How can a small helical protein grip a surface that offers few large hydrophobic side chains? The site considered here, on a helix-hairpin-helix DNA-binding motif class 1 domain-containing protein from Balneolaceae, presented that problem. It combined glycine, proline, alanine and a tyrosine with glutamines and basic residues, polar groups that are costly to strip of water. All structures and outcomes described here were computed, and none was measured in an experiment.

Target sequence: MEVPKETASETEAEEVEPVSDIININTASLQQLQKLDGIGPAYAQRILDYREANDGFDSIDELVNVKGIGEKRLENIRPYIKLED

Starting binder, a 64-residue minibinder: SDQDDREELTAAAEILADIARTQGVAAARRMFREMYRWYVRNGFKAHFLRDFTRAVRRIIRANQ

In silico complex, binder last:
Amino acid sequence: MEVPKETASETEAEEVEPVSDIININTASLQQLQKLDGIGPAYAQRILDYREANDGFDSIDELVNVKGIGEKRLENIRPYIKLED
Amino acid sequence: SDQDDREELTAAAEILADIARTQGVAAARRMFREMYRWYVRNGFKAHFLRDFTRAVRRIIRANQ
């Protein structure tokens, strides 16, 4: 009988962690961006596309350059985003 | 609202069409499944899900 072990399954328990709800828009995944109010998968993908095309965000205000994100949507999410950890 | 749903559908279709054109149909299908699950979780109604699925089938067909 084998006892493989050990193994890799123990490391999966460590993925339960971020206690912070502030999302780094320069590193966030598509799934993380969708936690932002008013940001569904389409707008989250637009954020990722802009980030890729512009080599990241240099300021939070730059989000208004993402199609469909205006000042209202930006103000709603501003308290929940950051540029760096 | 029906207007908000139309705007969401339009945005989703544009994204998937771009993905299909630049990354291929398989990538567009993967994103479609992620979007569909999100719409279900967030309470989008059956008519929206039907319309979204129909739009995406047209996109996939056009890019094969």

The binder initially met the target through its first two helices. Each step made substitutions in the parent, the best design up to that point, and was compared with it.

## Step 1: Thr53Val

Thr53, on the binder's third helix, had no steady contact with the target. With Thr53Val, predicted binding was stronger, and the variant became the parent. Valine made no steady contact either, so the interface did not explain the gain. Replacing a hydroxyl with a methyl group may have helped the binder's own fold.

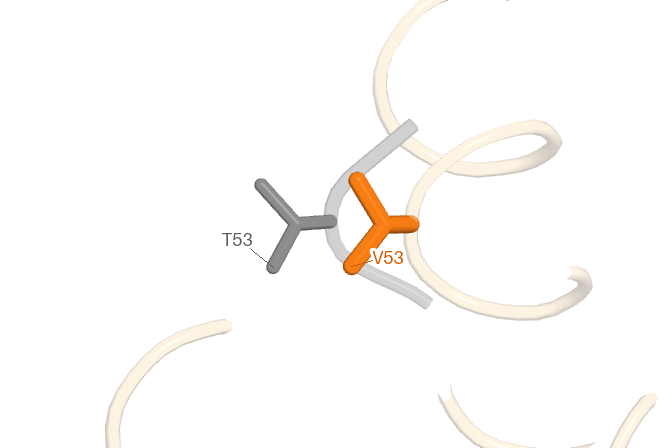
Thr53Val, with no target residue near enough to draw; close-ups show old side chains in gray, new ones in orange and target residues in blue. Dashes in these pictures mark polar contacts in a single prediction; the text counts only contacts that most of the models share.

## Step 2: Ala11Gly + Tyr39Gln

Ala11, on the binder's first helix, rested against target Tyr43, while Tyr39, on the second, only grazed target Ala42. The pair was predicted to weaken binding greatly, and no reliable bound arrangement emerged. Glycine removes a packing methyl group and loosens helices, but the lost aromatic ring could also have mattered.

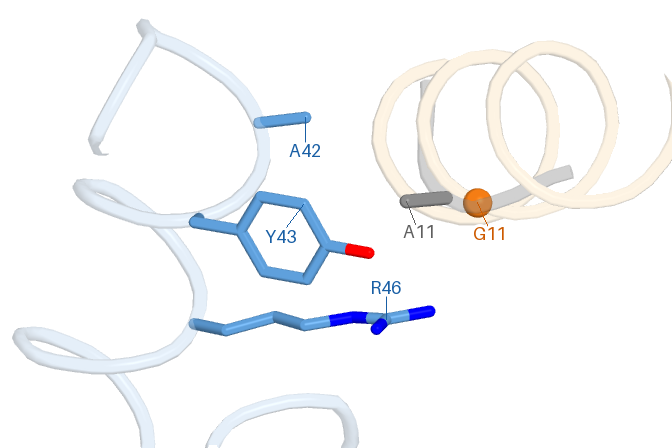
Ala11Gly, with target Ala42, Tyr43 and Arg46.

## Step 3: Glu8Ile + Ala11Tyr

Binder Glu8 and Ala11, a helical turn apart, both lay against target Tyr43. Predicted binding was much weaker with these substitutions, and the binder could not be placed with confidence. Tyrosine may have been too large for alanine's space, while isoleucine removed a carboxylate near a basic surface.

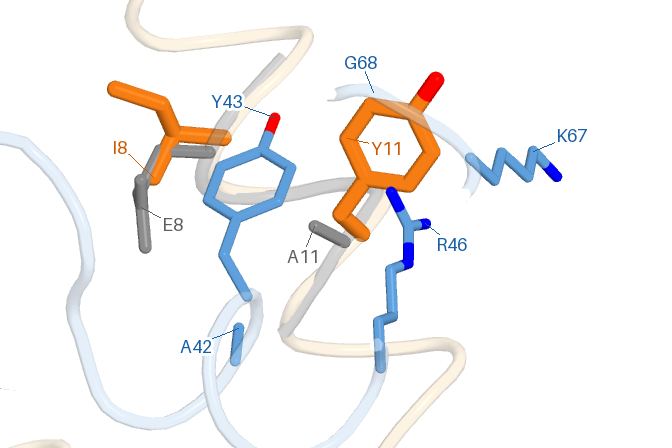
Glu8Ile + Ala11Tyr, with target Ala42, Tyr43, Arg46, Lys67 and Gly68.

## Step 4: Ala12Leu + Tyr39Glu

Binder Ala12 and Tyr39 each brushed target Ala42. Replacing them was predicted to destabilize the complex severely, leaving no dependable binding geometry. Such light contacts hardly explained the loss. Leucine might have crowded the interface, or either substitution might have disturbed packing between the binder's helices.

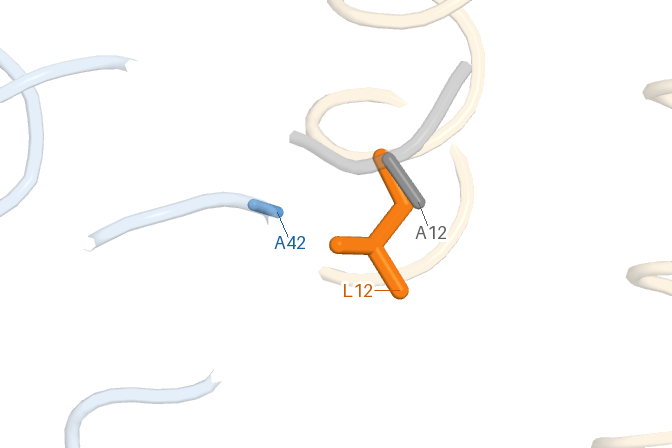
Ala12Leu, beside target Ala42.

## Step 5: Ala11Pro

Here binder Ala11, which sat against target Tyr43, was changed alone. Proline was predicted to weaken binding sharply, and the binder's position became uncertain. Lacking a backbone amide hydrogen, proline probably distorted the first helix where it met the target.

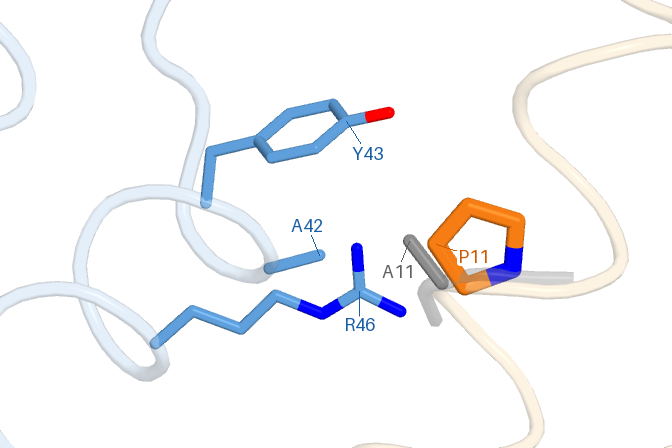
Ala11Pro, with target Ala42, Tyr43 and Arg46.

## Step 6: Asp5Asn + Glu7Asp

Near the start of the binder's first helix, Asp5 had no lasting target contact and Glu7 just reached target Tyr43. Predicted binding was essentially unchanged, and the parent was retained. Asn5 remained out of contact and Asp7 still skimmed Tyr43, suggesting that these peripheral positions tolerated conservative changes.

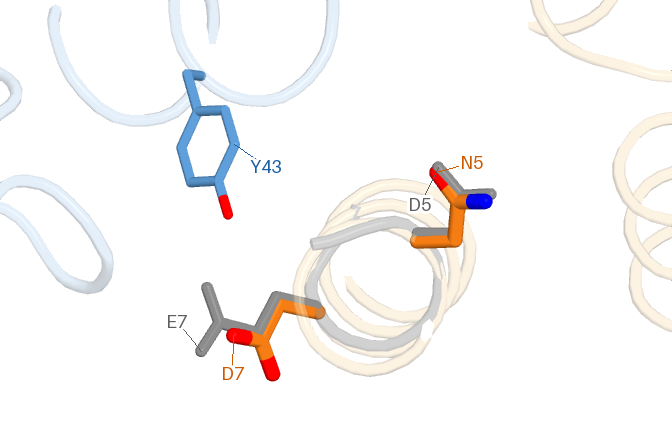
Asp5Asn + Glu7Asp, with target Tyr43.

## Step 7: Glu34Ala + Tyr39Leu

On the binder's second helix, Glu34 hydrogen-bonded to target Gln31 and Gln34 and leaned on target Pro41, while Tyr39 grazed target Ala42. The substitutions were predicted to destabilize the complex greatly, and no convincing arrangement was found. Alanine could not supply those hydrogen bonds. However, all three variants lacking Tyr39 had now fared badly, so its ring may also have mattered.

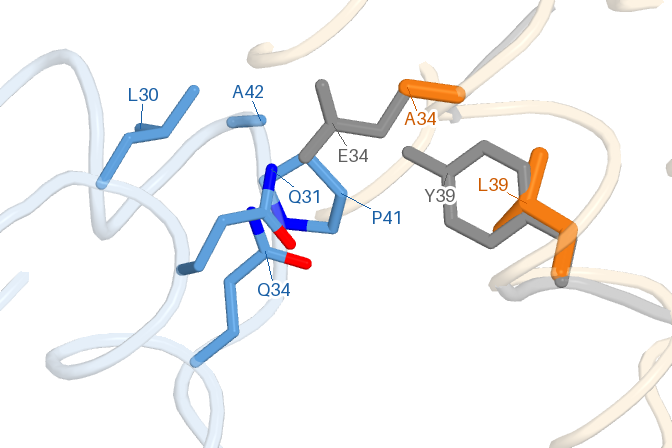
Glu34Ala + Tyr39Leu, with target Leu30, Gln31, Gln34, Pro41 and Ala42.

## Step 8: Glu7Asp + Ile15Val

Binder Glu7 lay at the fringe of target Tyr43, and Ile15, further along the first helix, packed against target Ala42, Gln45 and Arg46. Predicted binding was much stronger, and both substitutions were carried forward.

Asp7 kept the marginal contact, while Val15 stayed against Ala42 and Gln45 but no longer packed against Arg46. Because Glu7Asp had appeared in the neutral step 6, valine was the likelier cause, although it was never tested alone. One carbon fewer may have let the helix sit more comfortably.

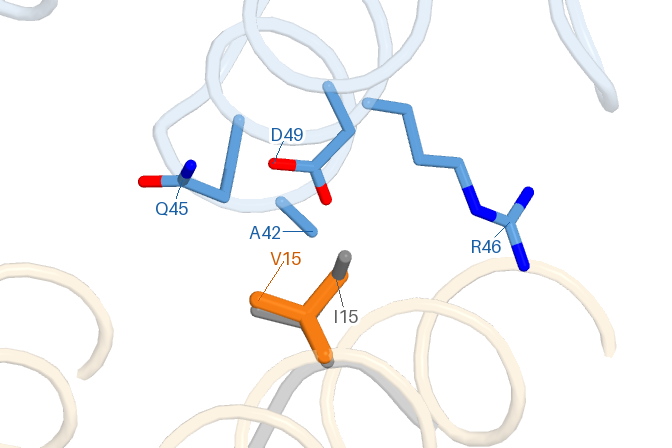
Ile15Val, with target Ala42, Gln45, Arg46 and Asp49.

## Step 9: Asp7Tyr + Glu14Met

Binder Asp7 skimmed target Tyr43, whereas Glu14, on the first helix, formed salt bridges with target Arg46 and Lys67. Together the substitutions were predicted to weaken binding substantially. Tyr7 still only grazed Tyr43, and Met14 made faint contact with Arg46. Methionine has roughly glutamate's reach without its charge, so the lost salt bridges were the probable cause.

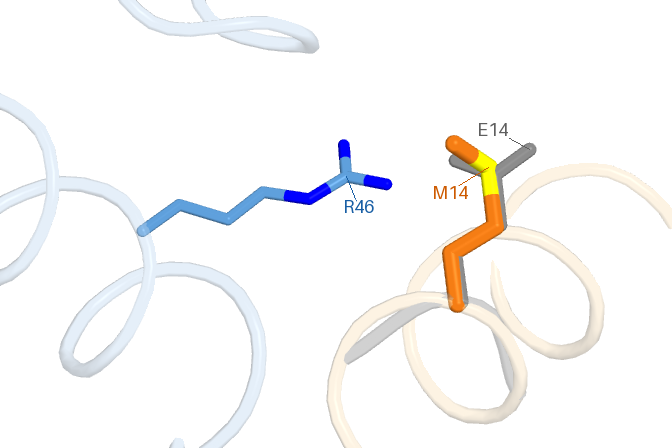
Glu14Met, beside target Arg46.

## Step 10: Ala11Trp

The largest amino acid replaced binder Ala11, whose methyl group lay against target Tyr43. This single substitution was predicted to destabilize the complex severely, and no trustworthy placement remained. An aromatic neighbour helps only if there is room for it, and the indole ring probably held the helix away from the target.

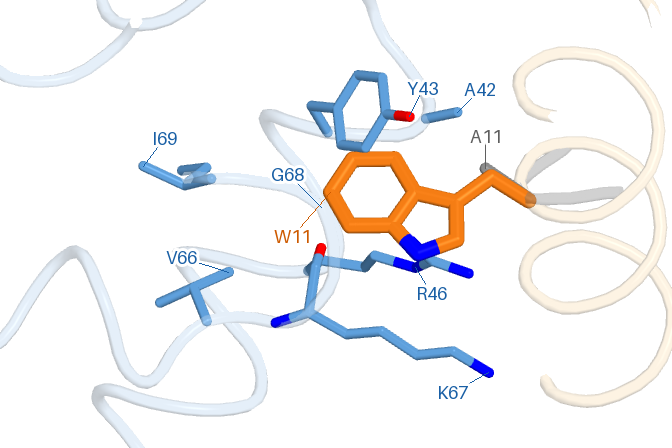
Ala11Trp, with target residues including Ala42, Tyr43, Arg46 and Lys67.

## Step 11: Ala11Arg + Val15Asp

Binder Ala11 contacted target Tyr43, and Val15 contacted target Ala42 and Gln45. With both positions charged, predicted binding was far weaker and the geometry was unresolved. Arginine would have brought bulk and positive charge near target Arg46 and Lys67, and aspartate would have put a carboxylate into a nonpolar contact. Either could have sufficed.

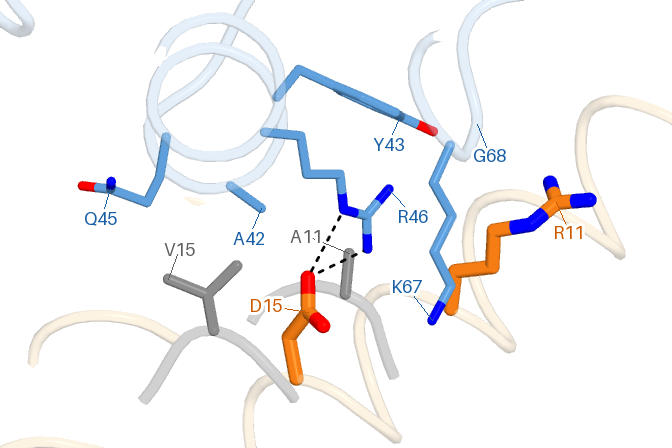
Ala11Arg + Val15Asp, with target residues including Ala42, Tyr43, Gln45, Arg46 and Lys67.

## Step 12: Val40Arg + Arg57Glu

Neither Val40, on the binder's second helix, nor Arg57, on its third, touched the target consistently. The substitutions left predicted binding about the same and were not kept. The new side chains also stayed clear of the target, which plausibly explained why such large chemical changes were tolerated.

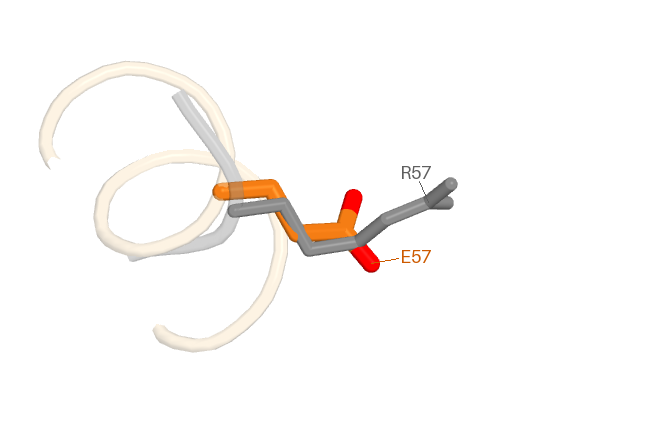
Arg57Glu, with no target residue close enough to draw.

## Step 13: Phe48Arg + Asp51Arg

Phe48 and Asp51 lay on the binder's third helix without steady target contacts. The pair was predicted to strengthen binding, and this variant became the parent.

Neither arginine engaged the target, but contacts appeared on the first helix. Binder Asp4 gained a salt bridge with target Arg73, and binder Glu8 settled against target Gly40 and hydrogen-bonded to its backbone. The substitutions may have shifted how the helices packed, although the contacts revealed neither a mechanism nor which arginine mattered.

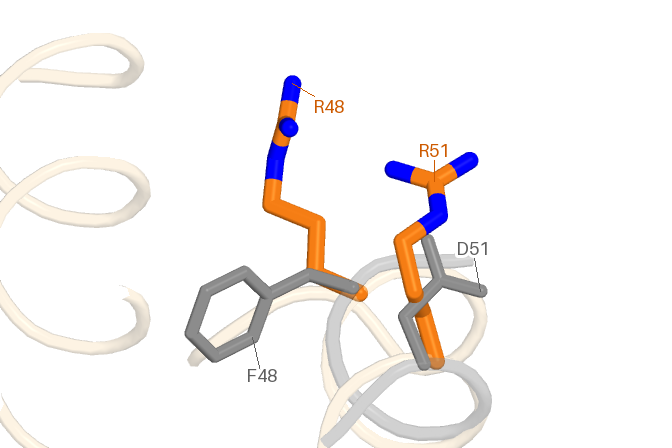
Phe48Arg + Asp51Arg, with no target residue within drawing range.

## Step 14: Ala11Ser + Glu14Lys

Binder Ala11 rested on target Tyr43, and Glu14 paired with target Arg46 and Lys67. Predicted binding became much weaker, with no credible bound structure. Lysine would have replaced attraction with repulsion. Serine is small but more polar than alanine, and its share of the loss could not be separated.

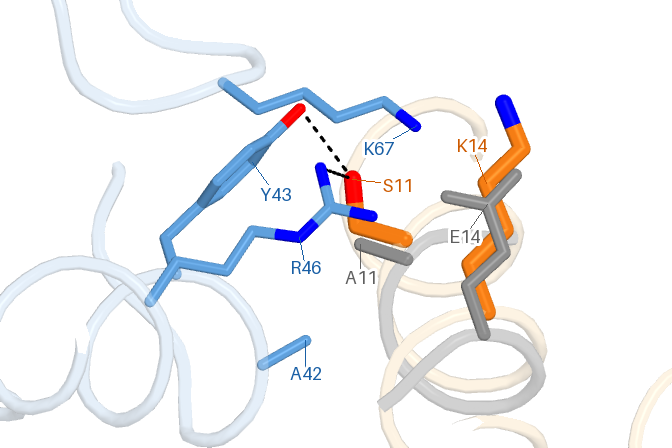
Ala11Ser + Glu14Lys, with target Ala42, Tyr43, Arg46 and Lys67.

## Step 15: Asp4Leu + Glu14Arg

Both binder acids formed salt bridges, Asp4 with target Arg73 and Glu14 with target Arg46 and Lys67. Their replacement was predicted to destabilize the complex greatly. Leu4 scarcely reached Arg73, and Arg14 placed its positive charge close to Arg46 and Lys67. Lost attraction and added repulsion probably both contributed.

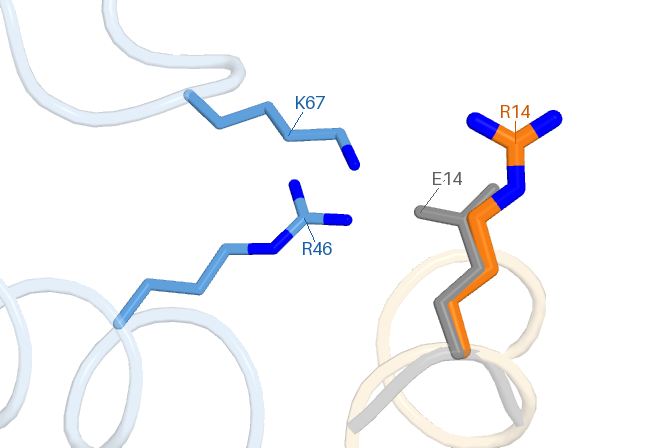
Glu14Arg, with target Arg46 and Lys67.

## Step 16: Glu14Thr + Met35Leu

Binder Glu14 was paired with target Arg46 and Lys67, and Met35, on the second helix, covered target Pro41 and Ala42. These substitutions were predicted to weaken binding drastically, and the binder found no well-defined position. Short, neutral threonine could not keep the salt bridges. Branched leucine might also have fitted less well than flexible methionine.

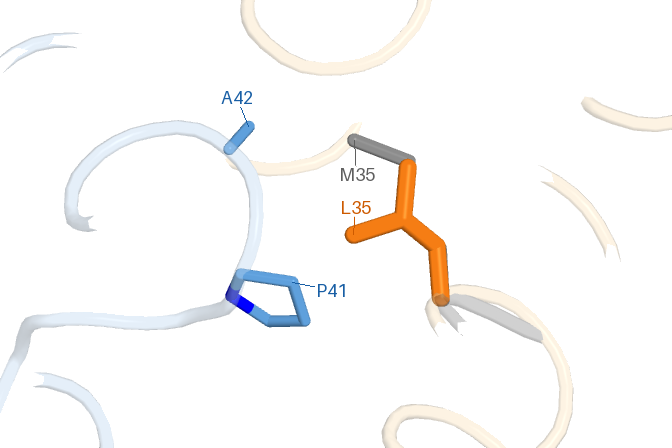
Met35Leu, with target Pro41 and Ala42.

## Step 17: Glu8Leu + Val15Ile

Binder Glu8 now lay against target Gly40 and Ala42 and hydrogen-bonded to their backbone, while Val15 contacted target Ala42 and Gln45. Predicted binding was far weaker, and no reliable complex was obtained. Leucine's side chain cannot make those hydrogen bonds. Restoring isoleucine may have undone the gain of step 8, but earlier parents had accommodated it, so losing Glu8 probably contributed.

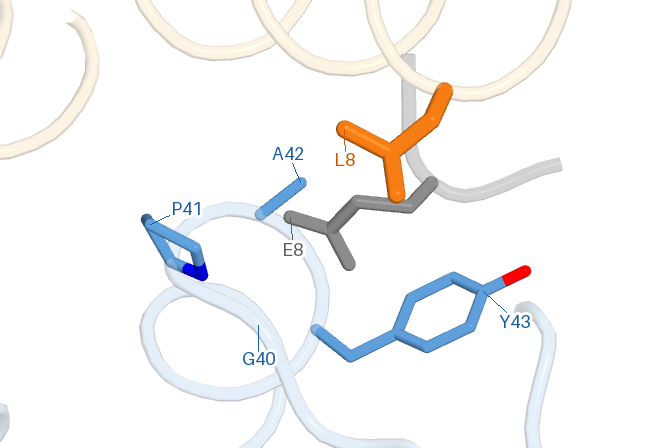
Glu8Leu, with target Gly40, Pro41, Ala42 and Tyr43.

## Step 18: Ala11Tyr + Trp38Ser

Binder Ala11 sat against target Tyr43. Trp38, on the second helix, spread over target Gln34, Gly40 and Pro41 and hydrogen-bonded to that glutamine. The pair was predicted to destabilize the complex severely, leaving its geometry undetermined. Serine would have given up a broad packing surface, but tyrosine probably crowded position 11, so the importance of Trp38 was not isolated.

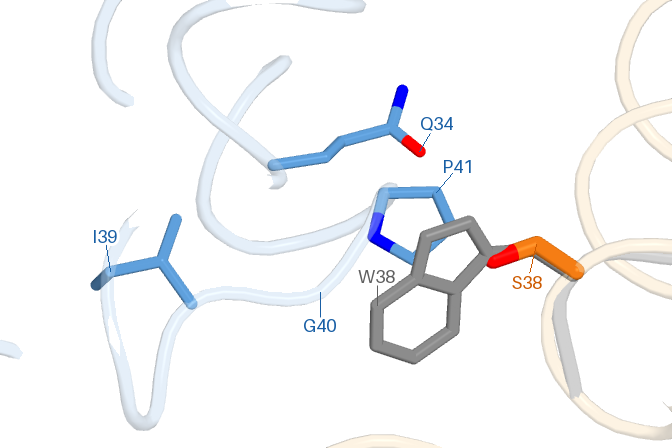
Trp38Ser, with target Gln34, Ile39, Gly40 and Pro41.

## The design and its site

The best design came from step 13 and carried Glu7Asp + Ile15Val + Phe48Arg + Asp51Arg + Thr53Val. Its interface was modelled with confidence, and its predicted binding was much stronger than that of the starting binder.

Final sequence: SDQDDRDELTAAAEVLADIARTQGVAAARRMFREMYRWYVRNGFKAHRLRRFVRAVRRIIRANQ

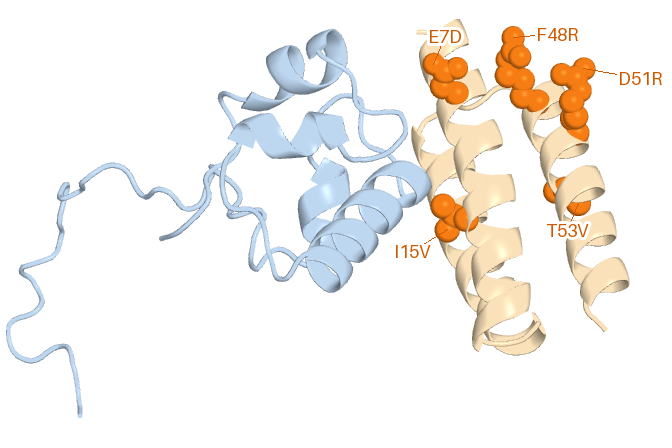
The final complex, with the target in pale blue, the binder in pale orange and side chains differing from the start as orange spheres.

The predictions favored acidic side chains along the binder's first helix: Asp4 facing target Arg73, Glu8 bonding to the backbone of target Gly40 and Ala42, and Glu14 reaching target Arg46 and Lys67. Among these they favored small nonpolar residues, with Ala11 against target Tyr43 and Val15 against target Ala42 and Gln45.

On the second helix, the modelled interface relied on larger side chains. Binder Met35, Trp38 and Tyr39 gathered around target Pro41, with Trp38 also hydrogen-bonding to target Gln34. These residues, like the acids, were replaced only in combinations, so their individual contributions remained inferences. The third helix made no steady contact at the positions tried, yet changes there could strengthen predicted binding.

Above all, the predictions favored keeping alanine at binder position 11, where tryptophan and proline were each damaging alone. They argued against neutral or positive residues at position 14, and against removing the carboxylate at position 8 or the aromatic rings at 38 and 39.